# Nanobody designs against a phosphoribosylglycinamide formyltransferase

The target was phosphoribosylglycinamide formyltransferase 1 from unclassified Pelagibacteraceae, possibly a single domain of it: MKLIKKKNVTFLLSGGGSNLHRILKKNLTSKKFNTISIISNNQLSKQIKELIKSNELEIKIYEKVSNLKPKLMGDCDLVFSVGYLKKINSEIIESYEIINLHPSLLPKYKGLMTHKRMLINKEAKYGYSIHKVTKYLDDGKILSQNKKDISTINEARLSSNHKRLEHQRVYRDLVNLLN

The starting binder was a nanobody (VHH): DVQLVESGGGLVQAGGSLRVSCAASGRTFSTYSMGWFRQAPGKEREFVAAIGSLLGTTYYADSVKGRFTISRDSAKNTVYLQMNSLKPEDTAVYYCAAREKPRFKEALRPGAFDYWGQGTQVTVSS

Here is the predicted structure of the unmutated complex.
């Protein structure tokens, strides 16, 4: 019987990494892919580091990275930008297949401050897009979307509801793209 | 073990079109990124186009952008290079190449590819 080789994924982030933490936690159980590297331009949260250490995961961690280099990505099949707020340079885009999680239903609301702009414009739905990364901001091919009805006018609640949606669905979307 | 066999080369007039094909044998074809390289007499082998194994992301040398299109058919284990608006400068032996994963920087150079076909001649006459 032929075994299917698991894909290798490298993650990019800037913030506290709540989506990454959820992805790693779900993958501890379902074991759908290997995480090769985690690269942040900031310090990773204690929660993520403890998850990796306590489960003896062989993941290369790079913190406070100011310039992305192909060496840091490792032998990966896919780079997933999850809350990475810096532009990814051409060398990386030309070397790796890269996807990004963006907190809007693209092509609407490219760029920053997505939920504030959505409430001002009285949008009916919120959601996220997973898309290919190109040298143009949030302009690559859309690979997956998930959406829900907006039920609040409060920006903080919308952002919280949105984050919950991401935590519930993004892992499945990633696994589907790796198949 | 992967074997690559190119076909579809030939003689064509400038401005014409030609499609070359690369048939791959092996149970793990879907895991390989595929590329096309070319070598003119007296020159080094140069990158033409590549297609990623997972998302089908395409990459092109500046000299062929807009004129050449790389594609793959996973059901047939085949990679194609459609070459339009051909110029005499496109005359070369075209090689199909495969790699399982990017290995580090310069992923679009010959050294990044593990398996090679024997090549197919494309000649563009003026």
């Amino acid at each position: 019987m032929k075994l299917i080789k698991k894909k290798n994924v490298t993650f990019l982030l800037s913030g506290g990494g709540s989506n990454l933490h959820r992805i790693l936690k779900k993958n501890l159980t379902s074991k759908k892919f290997n995480t090769i590297s985690i690269i942040s331009n900031n310090q990773l949260s204690k929660q993520i580091k403890e998850l990796i250490k306590s489960n003896e995961l062989e993941i290369k961690i790079y913190e406070k990275v100011s310039n992305l280099k192909p060496k840091l990505m490792g032998d990966c099949d896919l780079v997933f930008s999850v809350g990475y707020l810096k532009k990814i340079n051409s060398e990386i885009i030309e070397s790796y297949e890269i996807i990004n999680l963006h907190p809007s239903l693209l092509p609407k609301y490219k760029g920053l401050m997505t939920h504030k702009r959505m409430l001002i414009n009285k949008e009916a739905k919120y959601g996220y897009s997973i898309h290919k990364v190109t040298k143009y901001l949030d302009d690559g091919k859309i690979l997956s979307q998930n959406k829900k009805d907006i039920s609040t006018i409060n920006e903080a609640r919308l952002s919280s509801n949105h984050k919950r949606l991401e935590h519930q669905r993004v892992y499945r979307d990633l696994v589907n793209l790796l198949n | 073990d992967v074997q690559l066999v190119e076909s579809g080369g030939g003689l064509v007039q400038a401005g014409g079109s030609l499609r070359v094909s690369c048939a791959a044998s092996g149970r793990t074809f879907s895991t390989y990124s595929m590329g096309w390289f070319r070598q003119a007499p007296g020159k080094e082998r140069e990158f033409v186009a590549a297609i990623g194994s997972l998302l089908g992301t395409t990459y092109y040398a500046d000299s062929v952008k807009g004129r050449f299109t790389i594609s793959r058919d996973s059901a047939k284990n085949t990679v194609y290079l459609q070459m339009n608006s051909l110029k005499p400068e496109d005359t070369a032996v075209y090689y199909c190449a495969a790699r399982e994963k990017p290995r580090f920087k310069e992923a679009l150079r010959p050294g990044a590819f593990d398996y090679w076909g024997q090549g197919t001649q494309v000649t563009v006459s003026s």

The site on the target centred on a helix bearing Glu94 and Ser95, the connecting residue Tyr96, and a strand beginning at Glu97. Around these lay the target's acidic Asp75 and Asp77, the basic Lys132, and the nonpolar Leu78, Leu143 and Leu178. The nanobody approached mainly with its CDR2 and CDR3 loops. Residues are numbered sequentially along each chain, not by an antibody scheme.

All structures and effects described here were computed, and none was measured. Each design was made from the running best, initially the starting nanobody, and compared with it.

## The loops around target Asp77 and Glu97

Design 1 combined Arg27Tyr, Thr31Ala, Ser53Lys and Glu100Asp. Binder Arg27 had rested on target Lys2, while the other three had only grazed target Lys7, Glu97 and Asp77, respectively. The set was predicted to be neutral and was not kept. Binder Lys53 formed a salt bridge with target Asp77, but the other new residues made no lasting contact, and binder Leu55 lost a backbone hydrogen bond to target Lys132. Gains and losses may have cancelled.

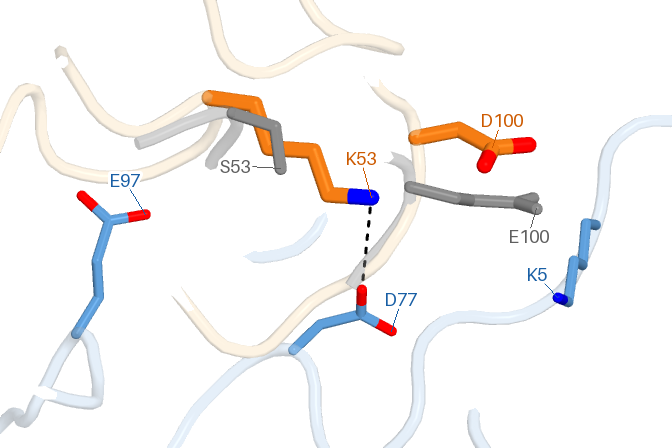
Ser53Lys and Glu100Asp near target Asp77 and Glu97, with old side chains gray, new ones orange and target residues blue. These views use one predicted model apiece and draw its polar contacts as dashes; the text follows the consensus of the predictions, so the two can differ.

Design 2 carried Arg27Ile, Gly56Ser, Tyr59Asp and Glu100Leu. Besides the contacts of Arg27 and Glu100 just described, binder Gly56 had bonded through its backbone to target Glu97, and binder Tyr59 had lain against target Glu94 and hydrogen-bonded to the target's Tyr96 backbone. Predicted affinity fell, and no reliable pose emerged. Exchanging an aromatic ring for a carboxylate beside target Glu94 may have introduced repulsion.

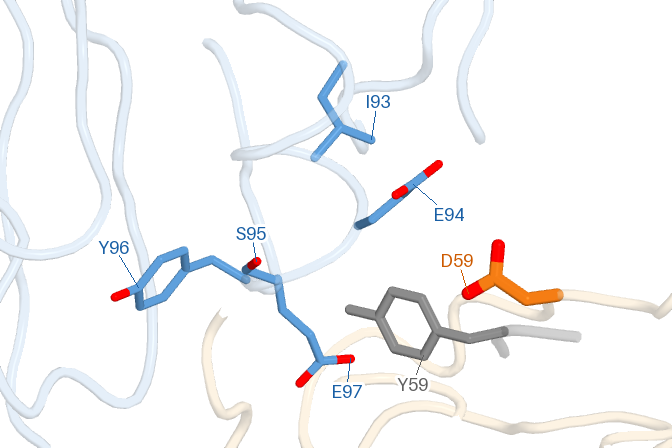
Tyr59Asp with target Ile93 through Glu97.

## The target helix and Tyr96

Design 3 introduced Phe29Ser, Gly52Met, Phe104Gly and Ala107Ile. Binder Phe29 had no stable partner, Gly52 had brushed target Glu97, Phe104 had brushed target Pro70 and Tyr96, and Ala107 had sat against target Ser95. Predicted affinity rose sharply, making this the running best. Binder Met52 lay across target Tyr96 and Glu97, Gly104 made a backbone hydrogen bond to target Tyr96, and Ile107 bonded main chain to main chain with target Glu94. Ser29 stayed out of contact. Methionine plausibly filled empty space while glycine let CDR3 approach more closely, although this design could not separate their contributions.

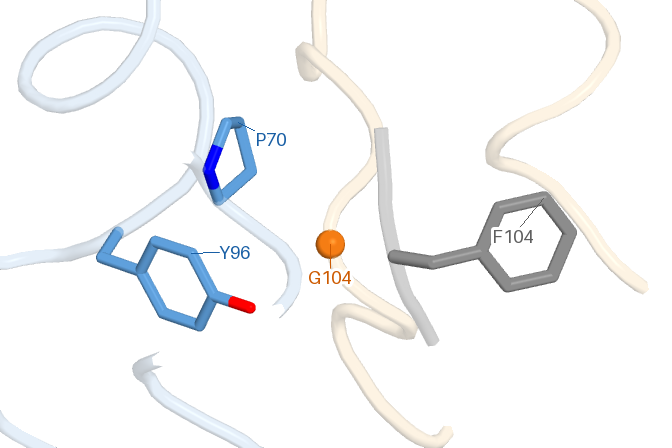
Phe104Gly beside target Pro70 and Tyr96.

Design 4 made the single replacement Leu108Arg, at a CDR3 position that had only skimmed target Glu94. It was predicted to be beneficial and joined the running best. The arginine formed a salt bridge with Glu94, suggesting that a long, positively charged side chain suited this carboxylate better than a hydrocarbon.

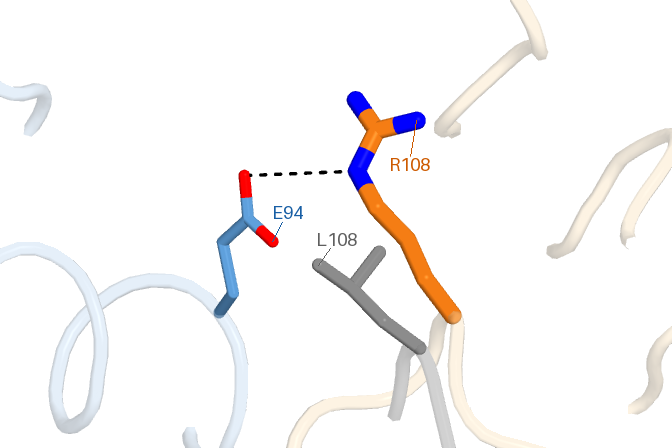
Leu108Arg with target Glu94.

## The target strand and its flanks

Design 5 comprised Leu55Ile, Gly56Glu, Arg99Leu and Pro102Gly. Binder Leu55 had nestled against target Glu97, Lys132 and Leu143 and, like Gly56, had bonded to Glu97 through its backbone. Binder Arg99 had hydrogen-bonded to the target's Ser95 backbone, and Pro102 had leaned on target Tyr96. Predicted affinity fell steeply. Binder Ile55 and Glu56 kept their backbone bonds, but Leu99 and Gly102 lost contact, the pose shifted, and binder Met52 left target Tyr96. Loss of the CDR3 anchors may have been responsible, as may the added negative charge near target Glu97.

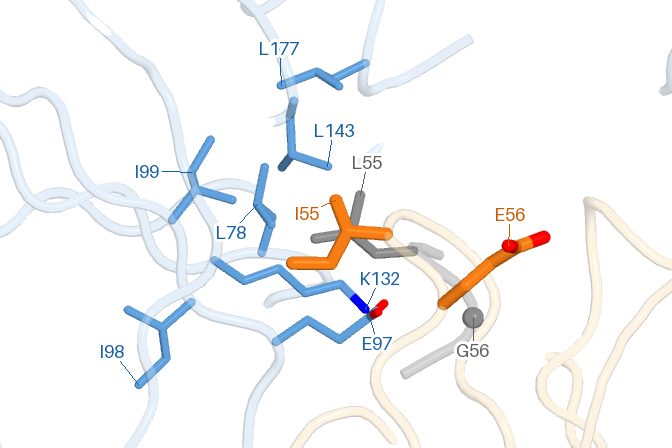
Leu55Ile and Gly56Glu near target Glu97, Ile99, Lys132 and Leu143.

In design 6, the replacements were Ser30Tyr, Leu55Asn, Gly104Met and Glu106Trp. Binder Ser30 had been out of contact, Leu55 had occupied the patch beside target Leu143, and Gly104 had bonded to target Tyr96. Binder Glu106 had touched target Glu91 and Glu94, with a backbone bond to target Ser95. The combination was predicted to be strongly deleterious, and the complex could not be modelled with confidence. Asparagine probably suited the nonpolar patch poorly, and the bulkier CDR3 residues may have crowded the helix.

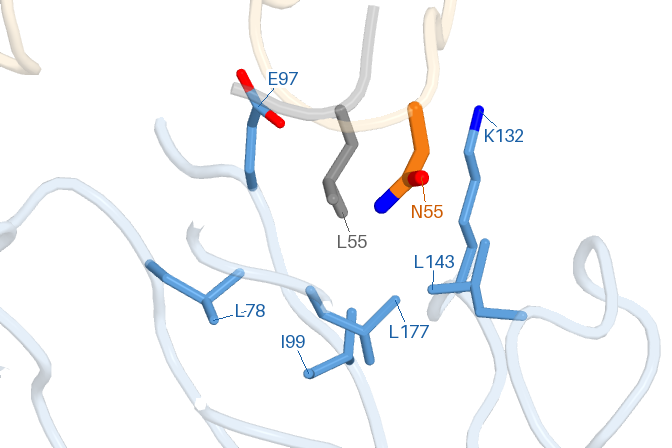
Leu55Asn near target Glu97, Lys132 and Leu143.

Design 7 brought together Leu54Trp, Leu55Asp, Gly56Ala and Arg99Tyr. Binder Leu54 had met target Leu78 and Leu178, all three CDR2 residues had made backbone bonds to target Glu97, and binder Arg99 had reached target Ser95. A large fall in predicted affinity followed, again without a dependable pose. Aspartate in place of Leu55 would have removed a hydrophobic contact and put negative charge beside target Glu97, one of several possible causes.

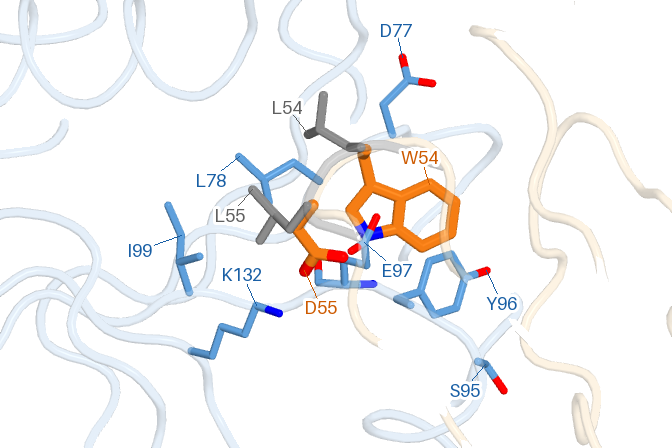
Leu54Trp and Leu55Asp, laid onto the earlier design's pose, near target Leu78, Glu97 and Lys132.

Design 8 contained Leu54Tyr, Pro102Tyr and Arg108Asn. The old residues had engaged target Leu78 and Leu178, target Tyr96, and target Glu94, respectively. Predicted affinity fell substantially. Both tyrosines found extra partners, with binder Tyr54 hydrogen-bonding to the backbone of target Leu177 and Leu178. However, binder Asn108 offered only a hydrogen bond in place of the salt bridge, and binder Gly104 and Glu106 lost their backbone bonds. The new contacts apparently could not compensate for a loosened CDR3.

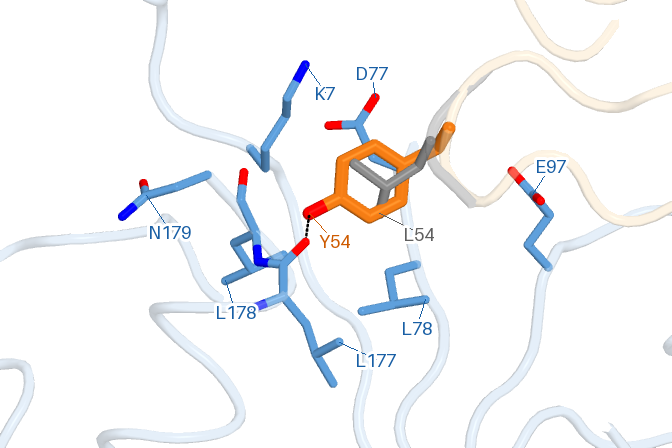
Leu54Tyr near target Lys7, Leu78, Leu177 and Leu178.

## Where CDR2 and CDR3 meet the target

Design 9 consisted of Met52Ser, Arg103Gly and Gly104Phe. Binder Met52 had covered target Tyr96 and Glu97, Arg103 had formed a salt bridge with target Asp75, and Gly104 had bonded to target Tyr96. These changes were predicted to be highly deleterious. Binder Ser52 hydrogen-bonded to target Glu97 and Phe104 pressed against it, while Gly103 made only glancing contacts. The pose moved, and binder residues 54, 56 and 57 lost their backbone bonds to Glu97, suggesting that the restored ring might have displaced CDR2.

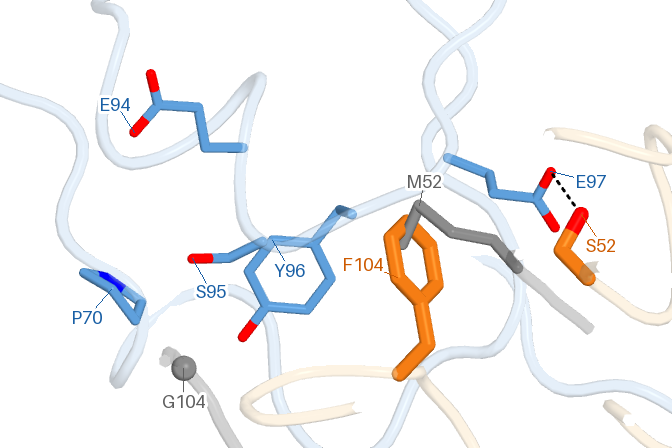
Met52Ser and Gly104Phe beside target Tyr96 and Glu97.

Design 10 altered CDR2 through Leu55Ile, Gly56Met, Thr57Ile and Tyr59Asp. The first three positions had all made backbone bonds to target Glu97, and binder Thr57 had also hydrogen-bonded to target Glu97 and Lys132. Binder Tyr59 had rested on target Glu94 and bonded to the target's Ile93 backbone. Predicted affinity fell heavily, and no trustworthy pose was found. As in design 2, an aspartate near target Glu94 was a plausible contributor.

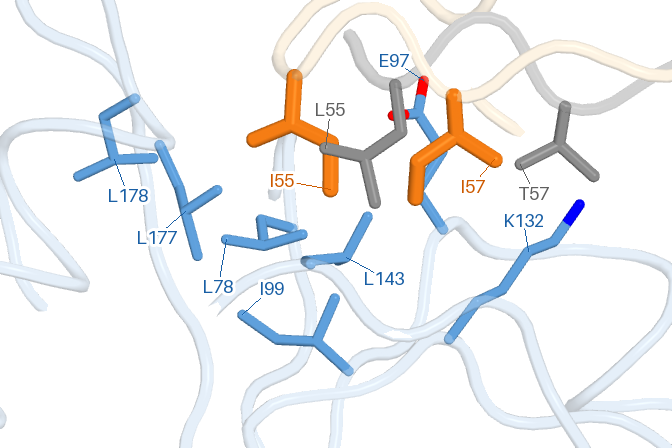
Leu55Ile and Thr57Ile near target Glu97, Lys132 and Leu143.

Design 11 repeated Met52Ser, Arg103Gly and Gly104Phe, at the positions facing target Tyr96, Glu97 and Asp75, and added Phe113Gln at a position with no persistent contact. It was predicted to be strongly deleterious. Binder Gln113 found no partner, and Phe104 now lay against target Glu94 and Ser95. The pose again shifted and CDR2 lost backbone bonds to target Glu97, which implicated the replacements shared with design 9.

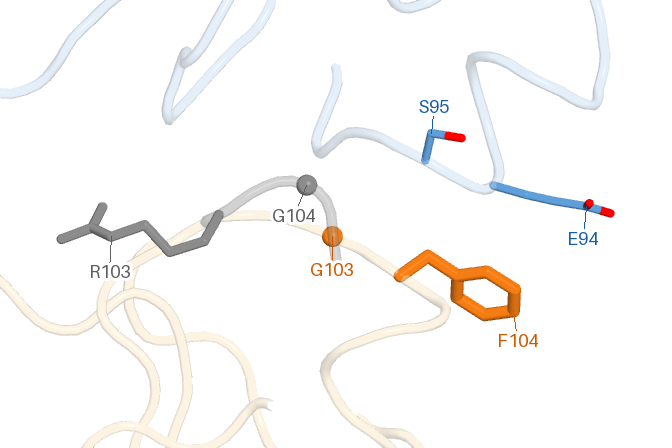
Gly104Phe and Arg103Gly near target Glu94 and Ser95, with the old binder laid onto the new pose.

Design 12 changed CDR3 by Pro102Gly, Gly104Ser and Glu106Lys. Binder Pro102 and Gly104 had engaged target Tyr96, while Glu106 had bonded to target Ser95 and sat close to the like charge of target Glu94. Predicted affinity fell. Binder Gly102 lost contact, Ser104 only grazed the surface, and Lys106 touched target Glu91 without forming a salt bridge. Any relief of repulsion seemed to be outweighed by the lost packing and backbone bonds.

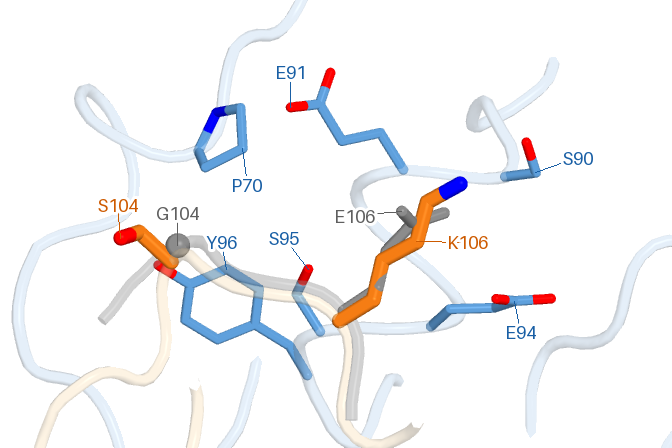
Glu106Lys and Gly104Ser near target Glu91, Glu94, Ser95 and Tyr96.

## The surface around target Glu97 and Lys132

Design 13 combined Gly56Ile, Thr57Arg and Pro102Ser. Binder Gly56 and Thr57 had bonded to target Glu97, Thr57 also to target Lys132, and Pro102 had abutted target Tyr96. The predicted effect was severely deleterious, leaving the pose uncertain. Arginine may have been repelled by target Lys132, and losing the proline may have made CDR3 more flexible.

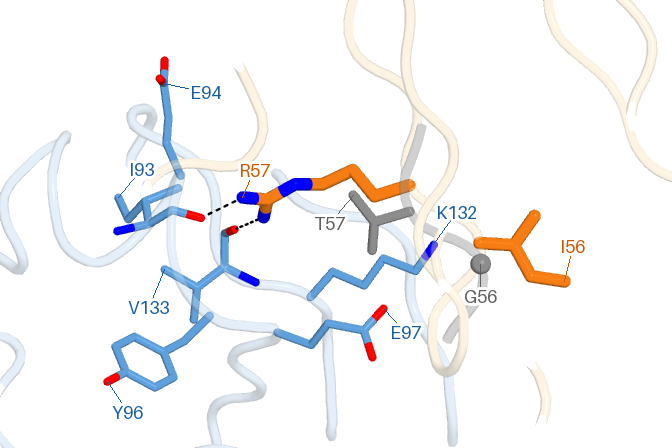
Thr57Arg and Gly56Ile near target Glu97 and Lys132.

Design 14 carried Ser53Gly alone, where the serine had made marginal contact with target Glu97. This was predicted to be neutral and was not retained. The glycine was equally peripheral, so the hydroxyl probably contributed little. New contacts from binder Thr31 to target Lys7 and from binder Met52 to target Ser95 brought no evident gain.

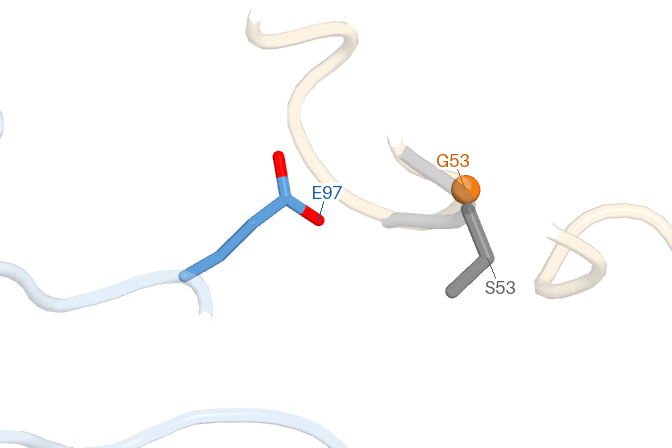
Ser53Gly beside target Glu97.

Design 15 introduced Gly56Tyr, Thr57Trp and Arg103Gly. Binder Gly56 and Thr57 had bonded to target Glu97, Thr57 also to target Lys132, and Arg103 had paired with target Asp75. Predicted affinity rose, and all three replacements entered the running best. Binder Trp57 spread over target Glu97, Ile98, Ile99 and Lys132, whereas Tyr56 and Gly103 hardly met the target. Binder Gly104 now bonded to target Ser95, and Leu55 withdrew from target Lys132. The broad indole surface may have outweighed the lost polar contacts, although it was never tested alone. The result also suggested that Arg103Gly was not the main problem in designs 9 and 11.

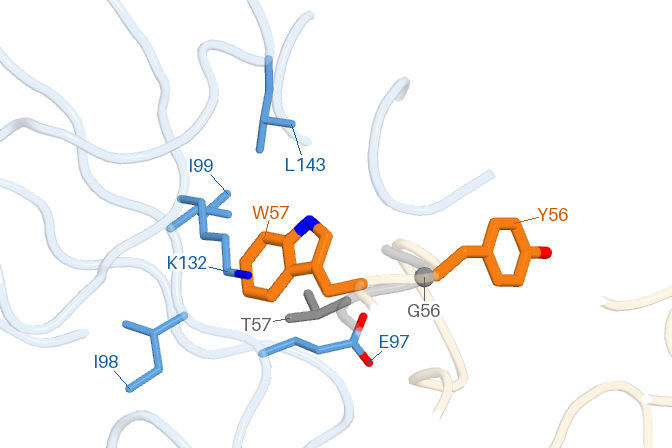
Thr57Trp and Gly56Tyr near target Glu97, Ile98, Ile99 and Lys132.

## Target Ser95 and its neighbours

Design 16 made only Met52Ser, removing the side chain that had spanned target Tyr96 and Glu97. Predicted affinity fell sharply. The serine hydrogen-bonded to Glu97 but no longer reached Tyr96, and binder Gly104 and Lys105 lost their backbone bonds to target Ser95. Methionine therefore appeared both to fill the space over Tyr96 and to support CDR3, consistent with designs 3, 9 and 11.

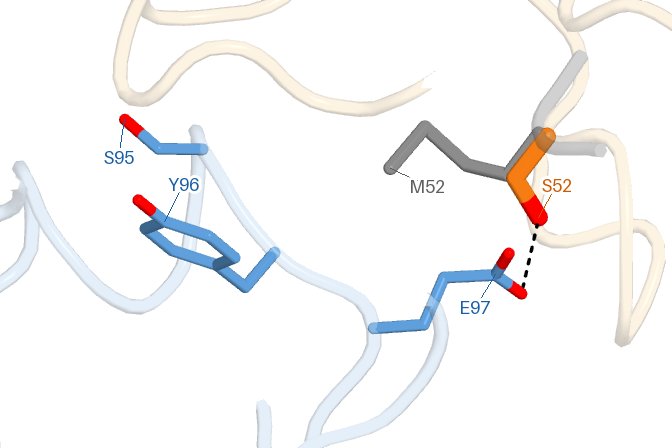
Met52Ser beside target Ser95, Tyr96 and Glu97.

Design 17 comprised Tyr59Lys, Gly104Asn and Glu106Lys. Binder Tyr59 had lain against target Glu94, Gly104 and Glu106 had made backbone bonds to target Ser95, and Glu106 had also touched target Glu91 and Glu94. The set was predicted to be strongly deleterious. The lysines reached target glutamates without forming salt bridges, and binder Asn104 lay against target Pro70 and Lys71. Binder residues 104 to 107 all lost their backbone bonds, suggesting that CDR3 had slipped out of register with the helix.

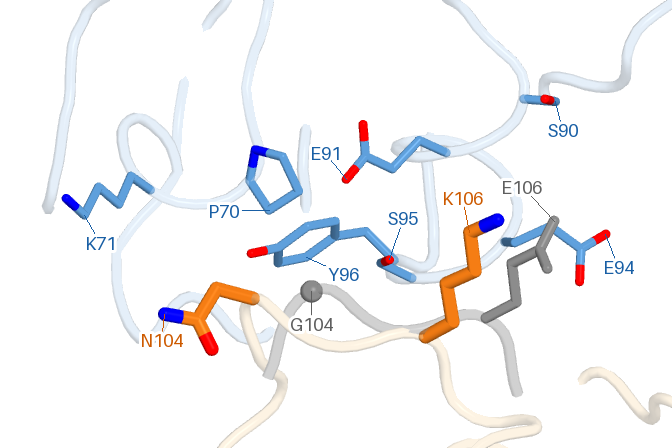
Glu106Lys and Gly104Asn near target Pro70, Lys71, Glu91, Glu94 and Ser95.

## What the predictions favored at this site

The best design overall was design 15, which retained the replacements of designs 3 and 4. Its predicted affinity was far above that of the starting nanobody, and its interface was modelled with confidence.

The final sequence was: DVQLVESGGGLVQAGGSLRVSCAASGRTSSTYSMGWFRQAPGKEREFVAAIMSLLYWTYYADSVKGRFTISRDSAKNTVYLQMNSLKPEDTAVYYCAAREKPGGKEIRRPGAFDYWGQGTQVTVSS

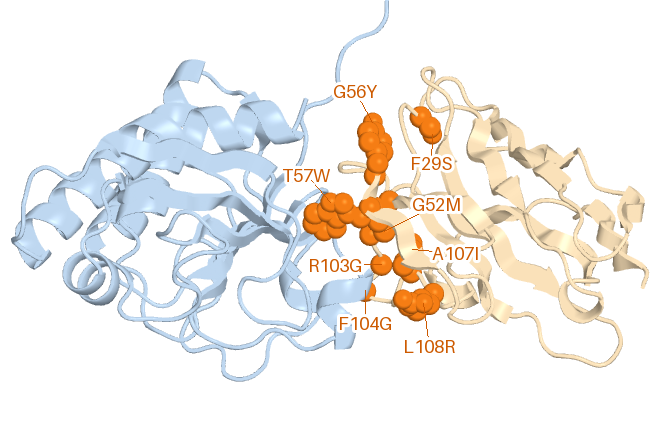
The whole final complex, with the target pale blue, the binder pale orange, and side chains that differ from the start as orange spheres.

The predictions favored a binder whose main chain gripped the target at two points: CDR2 residues 53 to 55 at target Glu97, and CDR3 residues 104 to 107 at target Glu94 and Ser95. Single replacements gave the firmest side-chain evidence, supporting a long nonpolar methionine at binder position 52, over target Tyr96, and a positively charged arginine at 108, against target Glu94. Position 53 accepted serine or glycine.

Combined replacements pointed, less certainly, to a large aromatic residue at binder position 57, leucines at 54 and 55 for the nonpolar patch, tyrosine at 59, arginine at 99, proline at 102 and glycine at 104. Position 56 tolerated tyrosine alongside Trp57, and the salt bridge from position 103 was dispensable.

The predictions disfavored shortening Met52 to serine, as well as combinations that put any side chain at binder position 104, polar residues at 55, or charge at 59. Despite the acidic surface, positive charge was no general remedy: both designs with lysine at 106 lost predicted affinity, and added side-chain contacts rarely made up for lost backbone hydrogen bonds.